Scientist: Which surface of the target does this binder cover?

Colleague: A patch of strands, flanking helices and loops on deoxyribodipyrimidine photo-lyase from the Bacillus cereus group, where charged side chains border hydrophobic ones. The 86-residue minibinder lays two helices across it. All structures and effects here come from a structure prediction model, and real binding may differ.

Scientist: The target, possibly one domain of the enzyme, is: MQNKIIVMFQKDFRLYDNPALFEAVQSGEVLPVYVQDETFSIGSAAKWWLRHAIMDVQKQLKALGSTLIIRKGNTQEEILSLIKQLDITAEYWNSCYDPDRLKSNQKMKMILEDKGIICKEFNSHL

The starting binder, our first baseline, is: HELTPEQRRKIRRIERRARRRQRKVFREFMRKQAKIVDDALNDPDDSEEIDKEFKRRQNELAEKYKRAQRKIRIVLLIKLMRVRNQ

Predicted complex (target, then binder):
């Protein structure tokens, strides 16, 4: 069996035109993950849009025999827990240029690479 | 000592069967995960009690998955050792 790869969903909840997902599907078994982390505050209209986007992508993933894995809590803690519990070998994500997410992703990458996890960031230009 | 062609063939078969079992366990995990996620999305009560139960269900499922995979790996190791010794 092949690698188990987390594909992080952060802002763009779509399956089409998703470089991280596209590469992950070709590289191993994919775990689509979203972490609901309260340190990334969003407004009421954005929460409504986000919820509908999540429901829509979940419906699409289920049609393909997959699912989102939704965690609630600190992103670093939840991802590290998943890696240990599920024997994850890699984490892929699409670039997110929000300053707070940029810093979080950079810190996460350093921690994961130190633990031997393959990290790949893809340029998602819209 | 190097393995015989017959031993190598047995090892490949044993490994293939273990991978098939691991894949089945993974698919079952994803199916049960989907149920947990759907329940949360279709009834979005955000009380702390509901969040705690959601986390409990997810952790319980992950631990069951971990145990099932460990069992497959242990059985695989035992079978491989037997082939190498016989």
């Amino acid at each position: 069996m092949q690698n188990k790869i987390i594909v992080m969903f952060q802002k763009d909840f779509r399956l089409y035109d998703n470089p991280a997902l596209f590469e992950a599907v070709q590289s191993g078994e994919v775990l689509p993950v979203y972490v609901q982390d309260e340190t990334f505050s969003i407004g009421s209209a954005a929460k409504w849009w986000l919820r509908h986007a999540i429901m829509d992508v979940q419906k699409q993933l289920k049609a393909l025999g997959s699912t989102l894995i939704i965690r609630k809590g600190n992103t670093q803690e939840e991802i590290l827990s998943l890696i240990k519990q599920l024997d994850i070998t890699a984490e892929y994500w699409n670039s997110c240029y929000d300053p707070d997410r940029l810093k979080s992703n950079q810190k996460m990458k350093m921690i994961l690479e130190d633990k031997g996890i393959i990290c790949k960031e893809f340029n998602s230009h819209l | 000592h190097e393995l015989t062609p017959e031993q190598r063939r047995k090892i490949r078969r044993i490994e293939r069967r273990a991978r098939r079992r691991q894949r089945k366990v993974f698919r079952e995990f994803m199916r049960k995960q989907a149920k947990i996620v759907d329940d949360a999305l279709n009834d979005p009560d955000d009380s702390e009690e509901i969040d705690k139960e959601f986390k409990r269900r997810q952790n319980e499922l992950a631990e069951k998955y971990k145990r099932a995979q460990r069992k497959i790996r242990i059985v695989l190791l035992i079978k491989l050792m037997r082939v190498r010794n016989q």

What about Q to T at position 58 with K to I at 66?

Colleague: On the binder's second helix, Q58 hydrogen-bonds to the backbone of target I70, while K66 grazes target K84 and Q85. The mutant ranks worse. Isoleucine meets target D87, but threonine finds no lasting partner, probably being too short to reach that backbone.

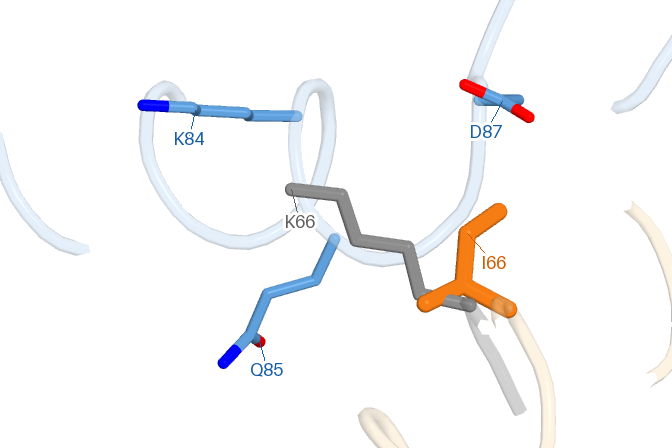
K to I at 66 near target K84, Q85 and D87, with the old side chain gray, the new orange and target residues blue. Throughout, dashed lines are the polar contacts of just the one model drawn; some don't hold up in repeat predictions, and the text doesn't count them.

Scientist: And N to Q at 42 with K to R at 66?

Colleague: Binder N42 only brushes target R51 and M55, and binder K66 is similarly peripheral. The prediction is essentially unchanged. Glutamine remains marginal and arginine rests against target Q85, so these conservative replacements seem to add little.

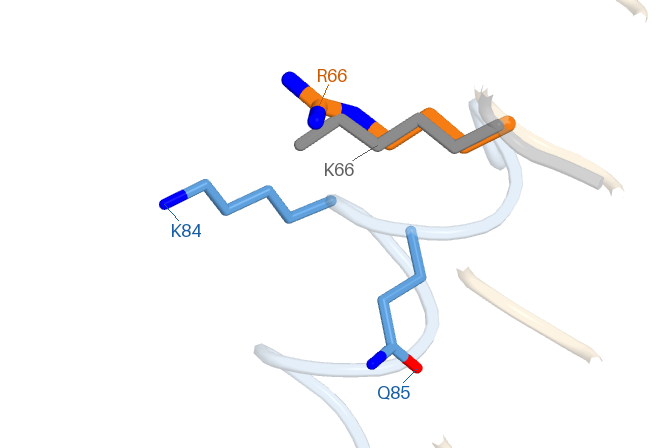
K to R at 66 beside target K84 and Q85.

Scientist: What of M to Y at 30 with K to W at 55?

Colleague: The methionine lies against target T67, and the lysine against target K72, hydrogen-bonding to its backbone. Predicted affinity falls. The binder sits differently, with tyrosine still on T67 but tryptophan against target Q36, R51, I54 and I70. The added bulk may favor another placement.

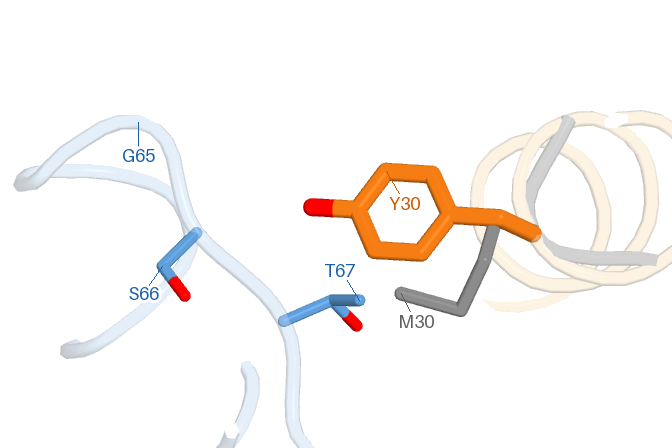
M to Y at 30 near target G65, S66 and T67, with the old binder overlaid on the new pose.

Scientist: How does D to W at 38 fare?

Colleague: This first-helix aspartate forms a hydrogen bond with target Q58 and a salt bridge with target K62. The predicted loss is large. Tryptophan merely skims target M55, Q58 and K59, and binder V37 loses its contact with that Q58. A small acid apparently suits this polar spot better.

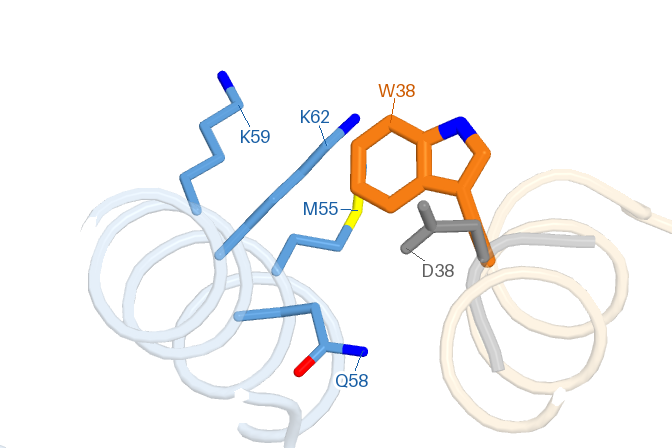
D to W at 38 among target M55, Q58, K59 and K62.

Scientist: And K to R at 55 with K to I at 66?

Colleague: Binder K55 holds the backbone of target K72, and binder K66 hardly touches anything. This mutant ranks better and becomes the baseline. Arginine forms a salt bridge with target E78, despite the positive target R71 nearby, and isoleucine meets target D87. The bridge may help, though neither replacement is tested alone.

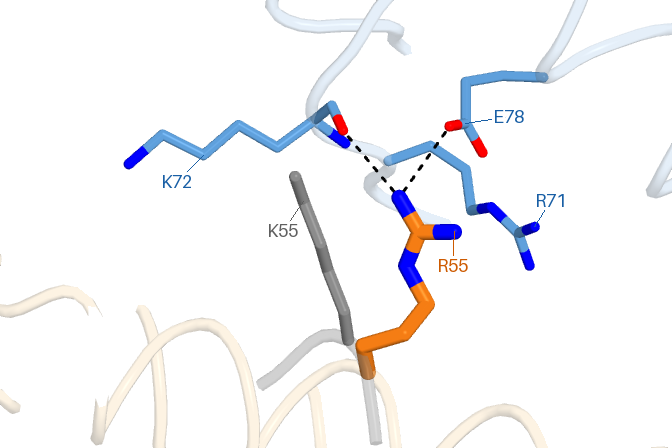
K to R at 55 with target R71, K72 and E78.

Scientist: What does Q to L at 22 do?

Colleague: That glutamine, on the first helix, just reaches target M1. Predicted affinity rises, so the replacement stays. Leucine packs against target Q2, with a backbone hydrogen bond too, and binder F26, Y65 and Q69 all gain contacts with target K4. The target's N-terminal stretch seems to settle against the binder.

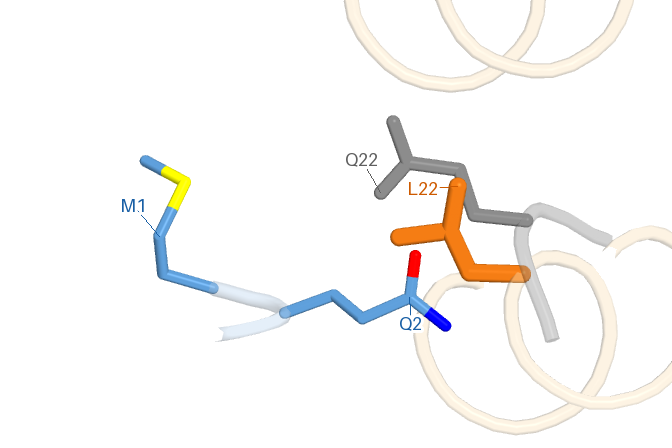
Q to L at 22 beside target M1 and Q2.

Scientist: And F to I at 29?

Colleague: The first-helix phenylalanine rests on target L86. By the model, this mutant is far less likely to bind. Isoleucine makes no stable contact, binder I66 leaves target L86, and binder Y65 loses its bond to target K4. Hydrophobicity alone seems insufficient without the ring's reach.

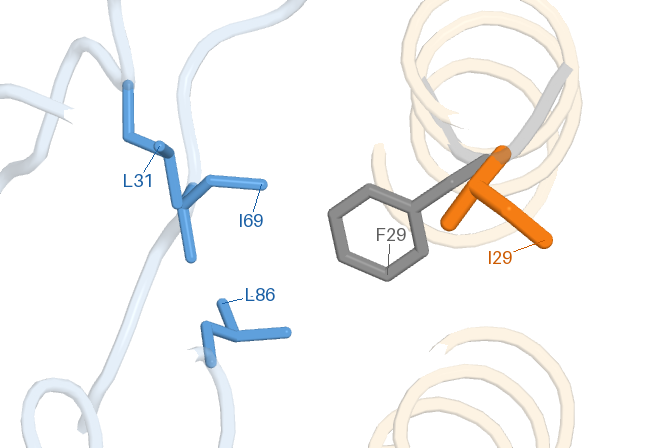
F to I at 29 near target L31, I69 and L86.

Scientist: What about V to W at 37?

Colleague: Valine sits against target I70. The mutant comes out far behind in the prediction. Tryptophan touches target I54, Q58 and I70, but binder Q33 and A34 leave target T67, and binder D38 loses its hydrogen bond. The large ring probably props its neighbors away from the surface.

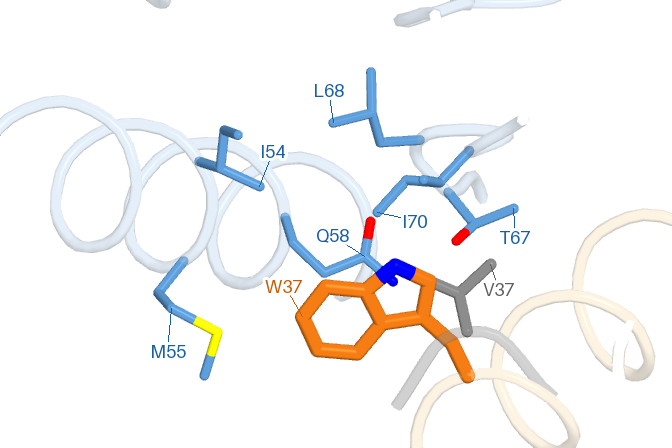
V to W at 37 with target I54, Q58, T67 and I70.

Scientist: Suppose we combine A to H at 34, V to M at 37 and R to Q at 55?

Colleague: The alanine touches target K62 and T67, the valine target I70, and the arginine target E78. The combination ranks far worse. The model cannot place the binder reliably, so there are no new contacts to interpret. Crowding along the first helix is one possibility.

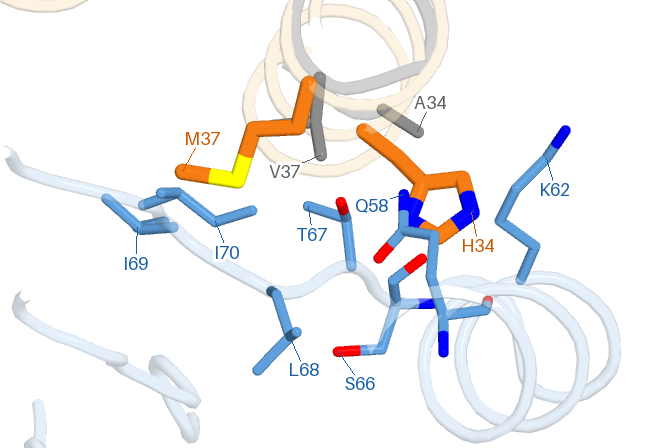
V to M at 37 and A to H at 34, overlaid on the earlier pose near target K62, T67 and I70.

Scientist: And D to Y at 43, R to W at 55 and R to D at 70?

Colleague: Binder D43, in the loop, grazes target R51, while the arginines pair with target E78 and D87 respectively. Predicted affinity falls sharply. Tryptophan moves to target Q36 and I54, the other two find no steady partner, and binder F54 and Q58 release target I70. Losing both salt bridges plausibly contributes.

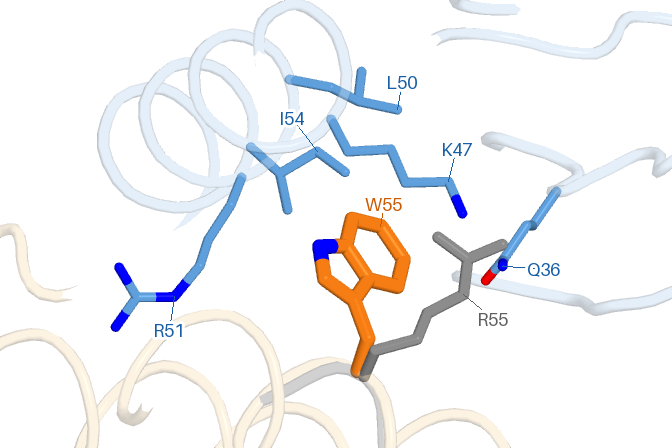
R to W at 55 near target Q36 and I54, with the old binder overlaid on the new pose.

Scientist: What about F to I at 26, A to Q at 34 and L to F at 41?

Colleague: Binder F26 covers target K4, E29 and L31, and binder A34 meets target K62 and T67. Binder L41 nestles among target I54, M55, Q58 and I70, with a backbone hydrogen bond to target R51. The result is a large predicted loss, with no dependable placement. Reshaping two packing residues may spoil the fit, but the effects cannot be separated.

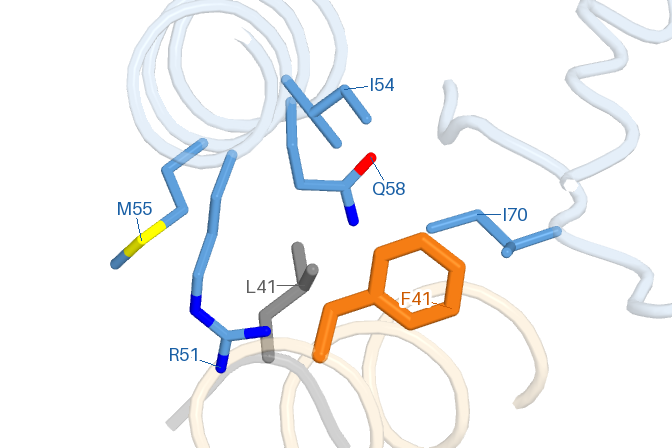
L to F at 41, overlaid on the earlier pose near target I54, M55, Q58 and I70.

Scientist: And A to M at 34 with F to L at 54?

Colleague: Alanine again starts against target K62 and T67, and the second-helix phenylalanine against target I70. The ranking holds about level. Methionine keeps both contacts, so position 34 can accept a longer side chain. Leucine nearly loses I70, perhaps offset by new contacts from binder R55 and Q58 to target R71.

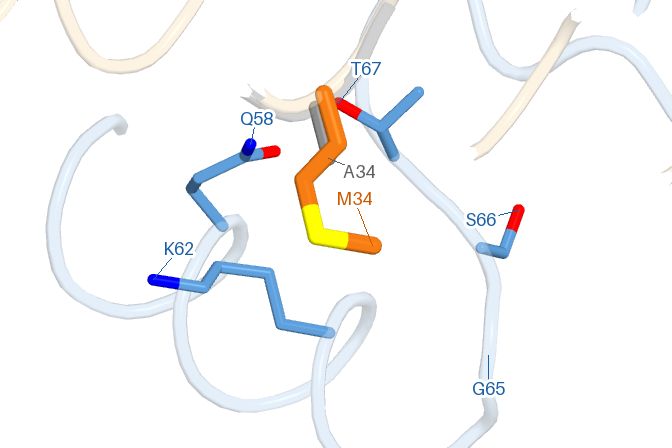
A to M at 34 beside target K62 and T67.

Scientist: How about Q to Y at 33?

Colleague: The glutamine lies across target T67 and I69. There is no clear predicted gain or loss. Tyrosine covers the same pair, while binder Y65 gains a bond to target Q2 and binder F54 leaves target I70. It looks like an even trade.

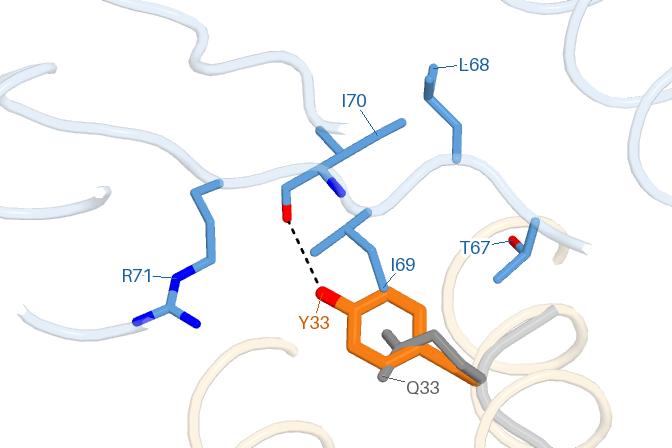
Q to Y at 33 over target T67 and I69.

Scientist: And F to Q at 26 with L to Q at 41?

Colleague: The phenylalanine covers the patch around target L31, and the leucine the one around target I54 and I70. The model finds binding far less likely and settles on no trustworthy arrangement. Polar amides are presumably poor substitutes on these hydrophobic surfaces.

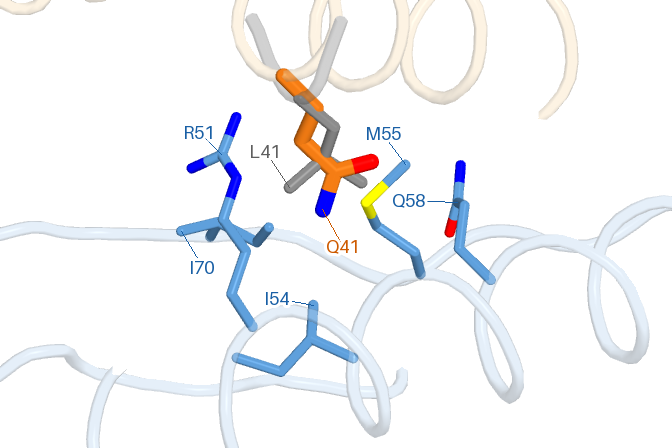
L to Q at 41, overlaid on the earlier pose near target I54, M55, Q58 and I70.

Scientist: What of D to Y at 51, R to K at 67 and Q to D at 69?

Colleague: All lie on the second helix. The aspartate pairs with target K72, the arginine has no steady partner, and the glutamine hydrogen-bonds to target K4 and D87. This mutant comes out ahead in the prediction and becomes the baseline. Binder Y51 packs against target K72 and bonds to its backbone. Binder D69 forms a salt bridge with target K4, though close to the negative target D87, and binder K67 stays free. The new contacts may outweigh several losses, including binder Q58's bond to target I70, but no single replacement can be credited.

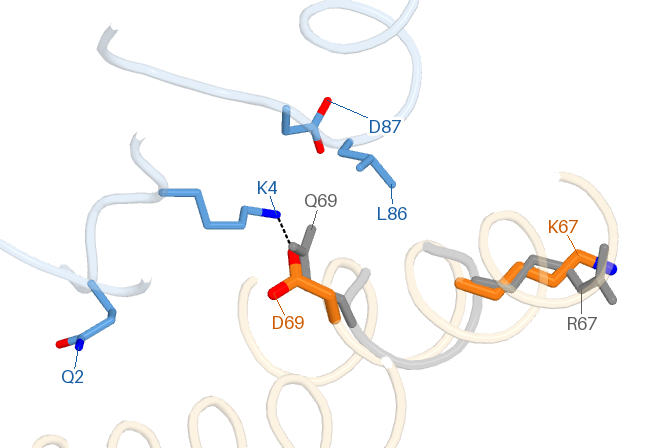
Q to D at 69 and R to K at 67, with target Q2, K4, L86 and D87.

Scientist: And R to E at 23?

Colleague: This first-helix arginine forms a salt bridge with target E29. Predicted affinity hardly moves. Glutamate now sits near a like charge, and binder Q33 loses target I69, so the contacts don't explain the tolerance.

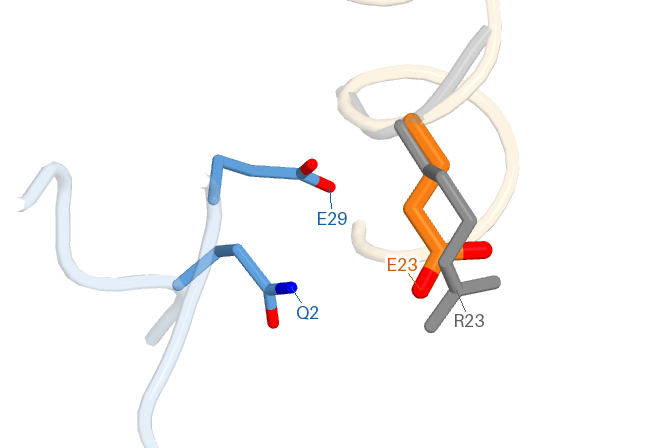
R to E at 23 near target Q2 and E29.

Scientist: What does L to K at 41 do?

Colleague: Leucine is tucked against target I54, Q58 and I70. The mutant ranks far worse. Lysine holds no contact, and the binder shifts, its M30, A34 and V37 losing target T67, K62 and I70 respectively. Burying a charge there is probably too costly.

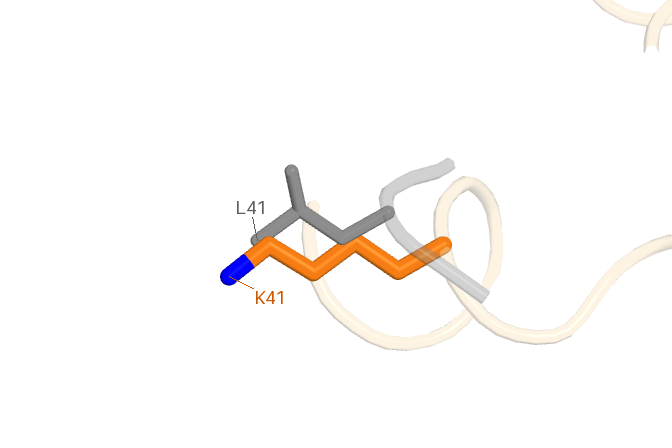
L to K at 41, with the old binder overlaid on the new pose and no target residue near enough to draw.

Scientist: Which design is best overall?

Colleague: The one carrying Q to L at 22, D to Y at 51, K to R at 55, K to I at 66, R to K at 67 and Q to D at 69. It ranks far better than the start, with a confidently predicted interface: HELTPEQRRKIRRIERRARRRLRKVFREFMRKQAKIVDDALNDPDDSEEIYKEFRRRQNELAEKYIKADRKIRIVLLIKLMRVRNQ

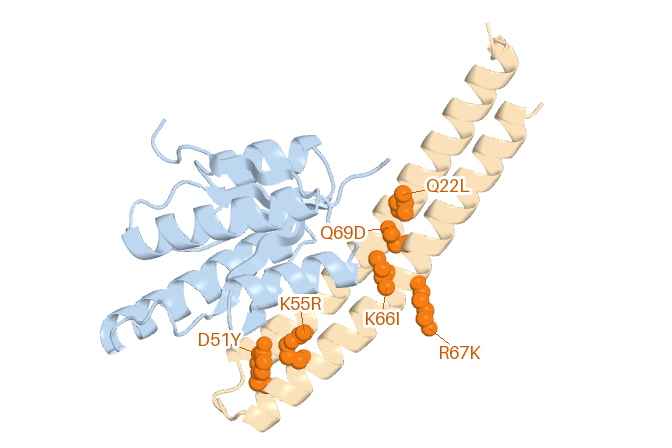
The final complex, with the target pale blue, the binder pale orange and side chains that differ from the start as orange spheres.

Scientist: So what does this target want from a binder?

Colleague: The predictions favor a closely fitted first helix: an aromatic ring at 29 reaching target L86, a compact hydrophobic residue at 37 and leucine at 41 over target I70, and an acid at 38 for target Q58 and K62. Leucine at 22 helps beside target Q2. Phenylalanine at 26 looks worth keeping, though it is only replaced in combinations.

On the second helix, also judging from combinations, they favor tyrosine at 51 against target K72, arginine at 55 near target R71 and E78, isoleucine at 66 on target L86 and D87, and aspartate at 69 facing target K4.

Binder positions 23, 33 and 34 allow some variation. The predictions argue against tryptophan at 37, 38 and probably 55, a shorter side chain at 29, and a charge at 41.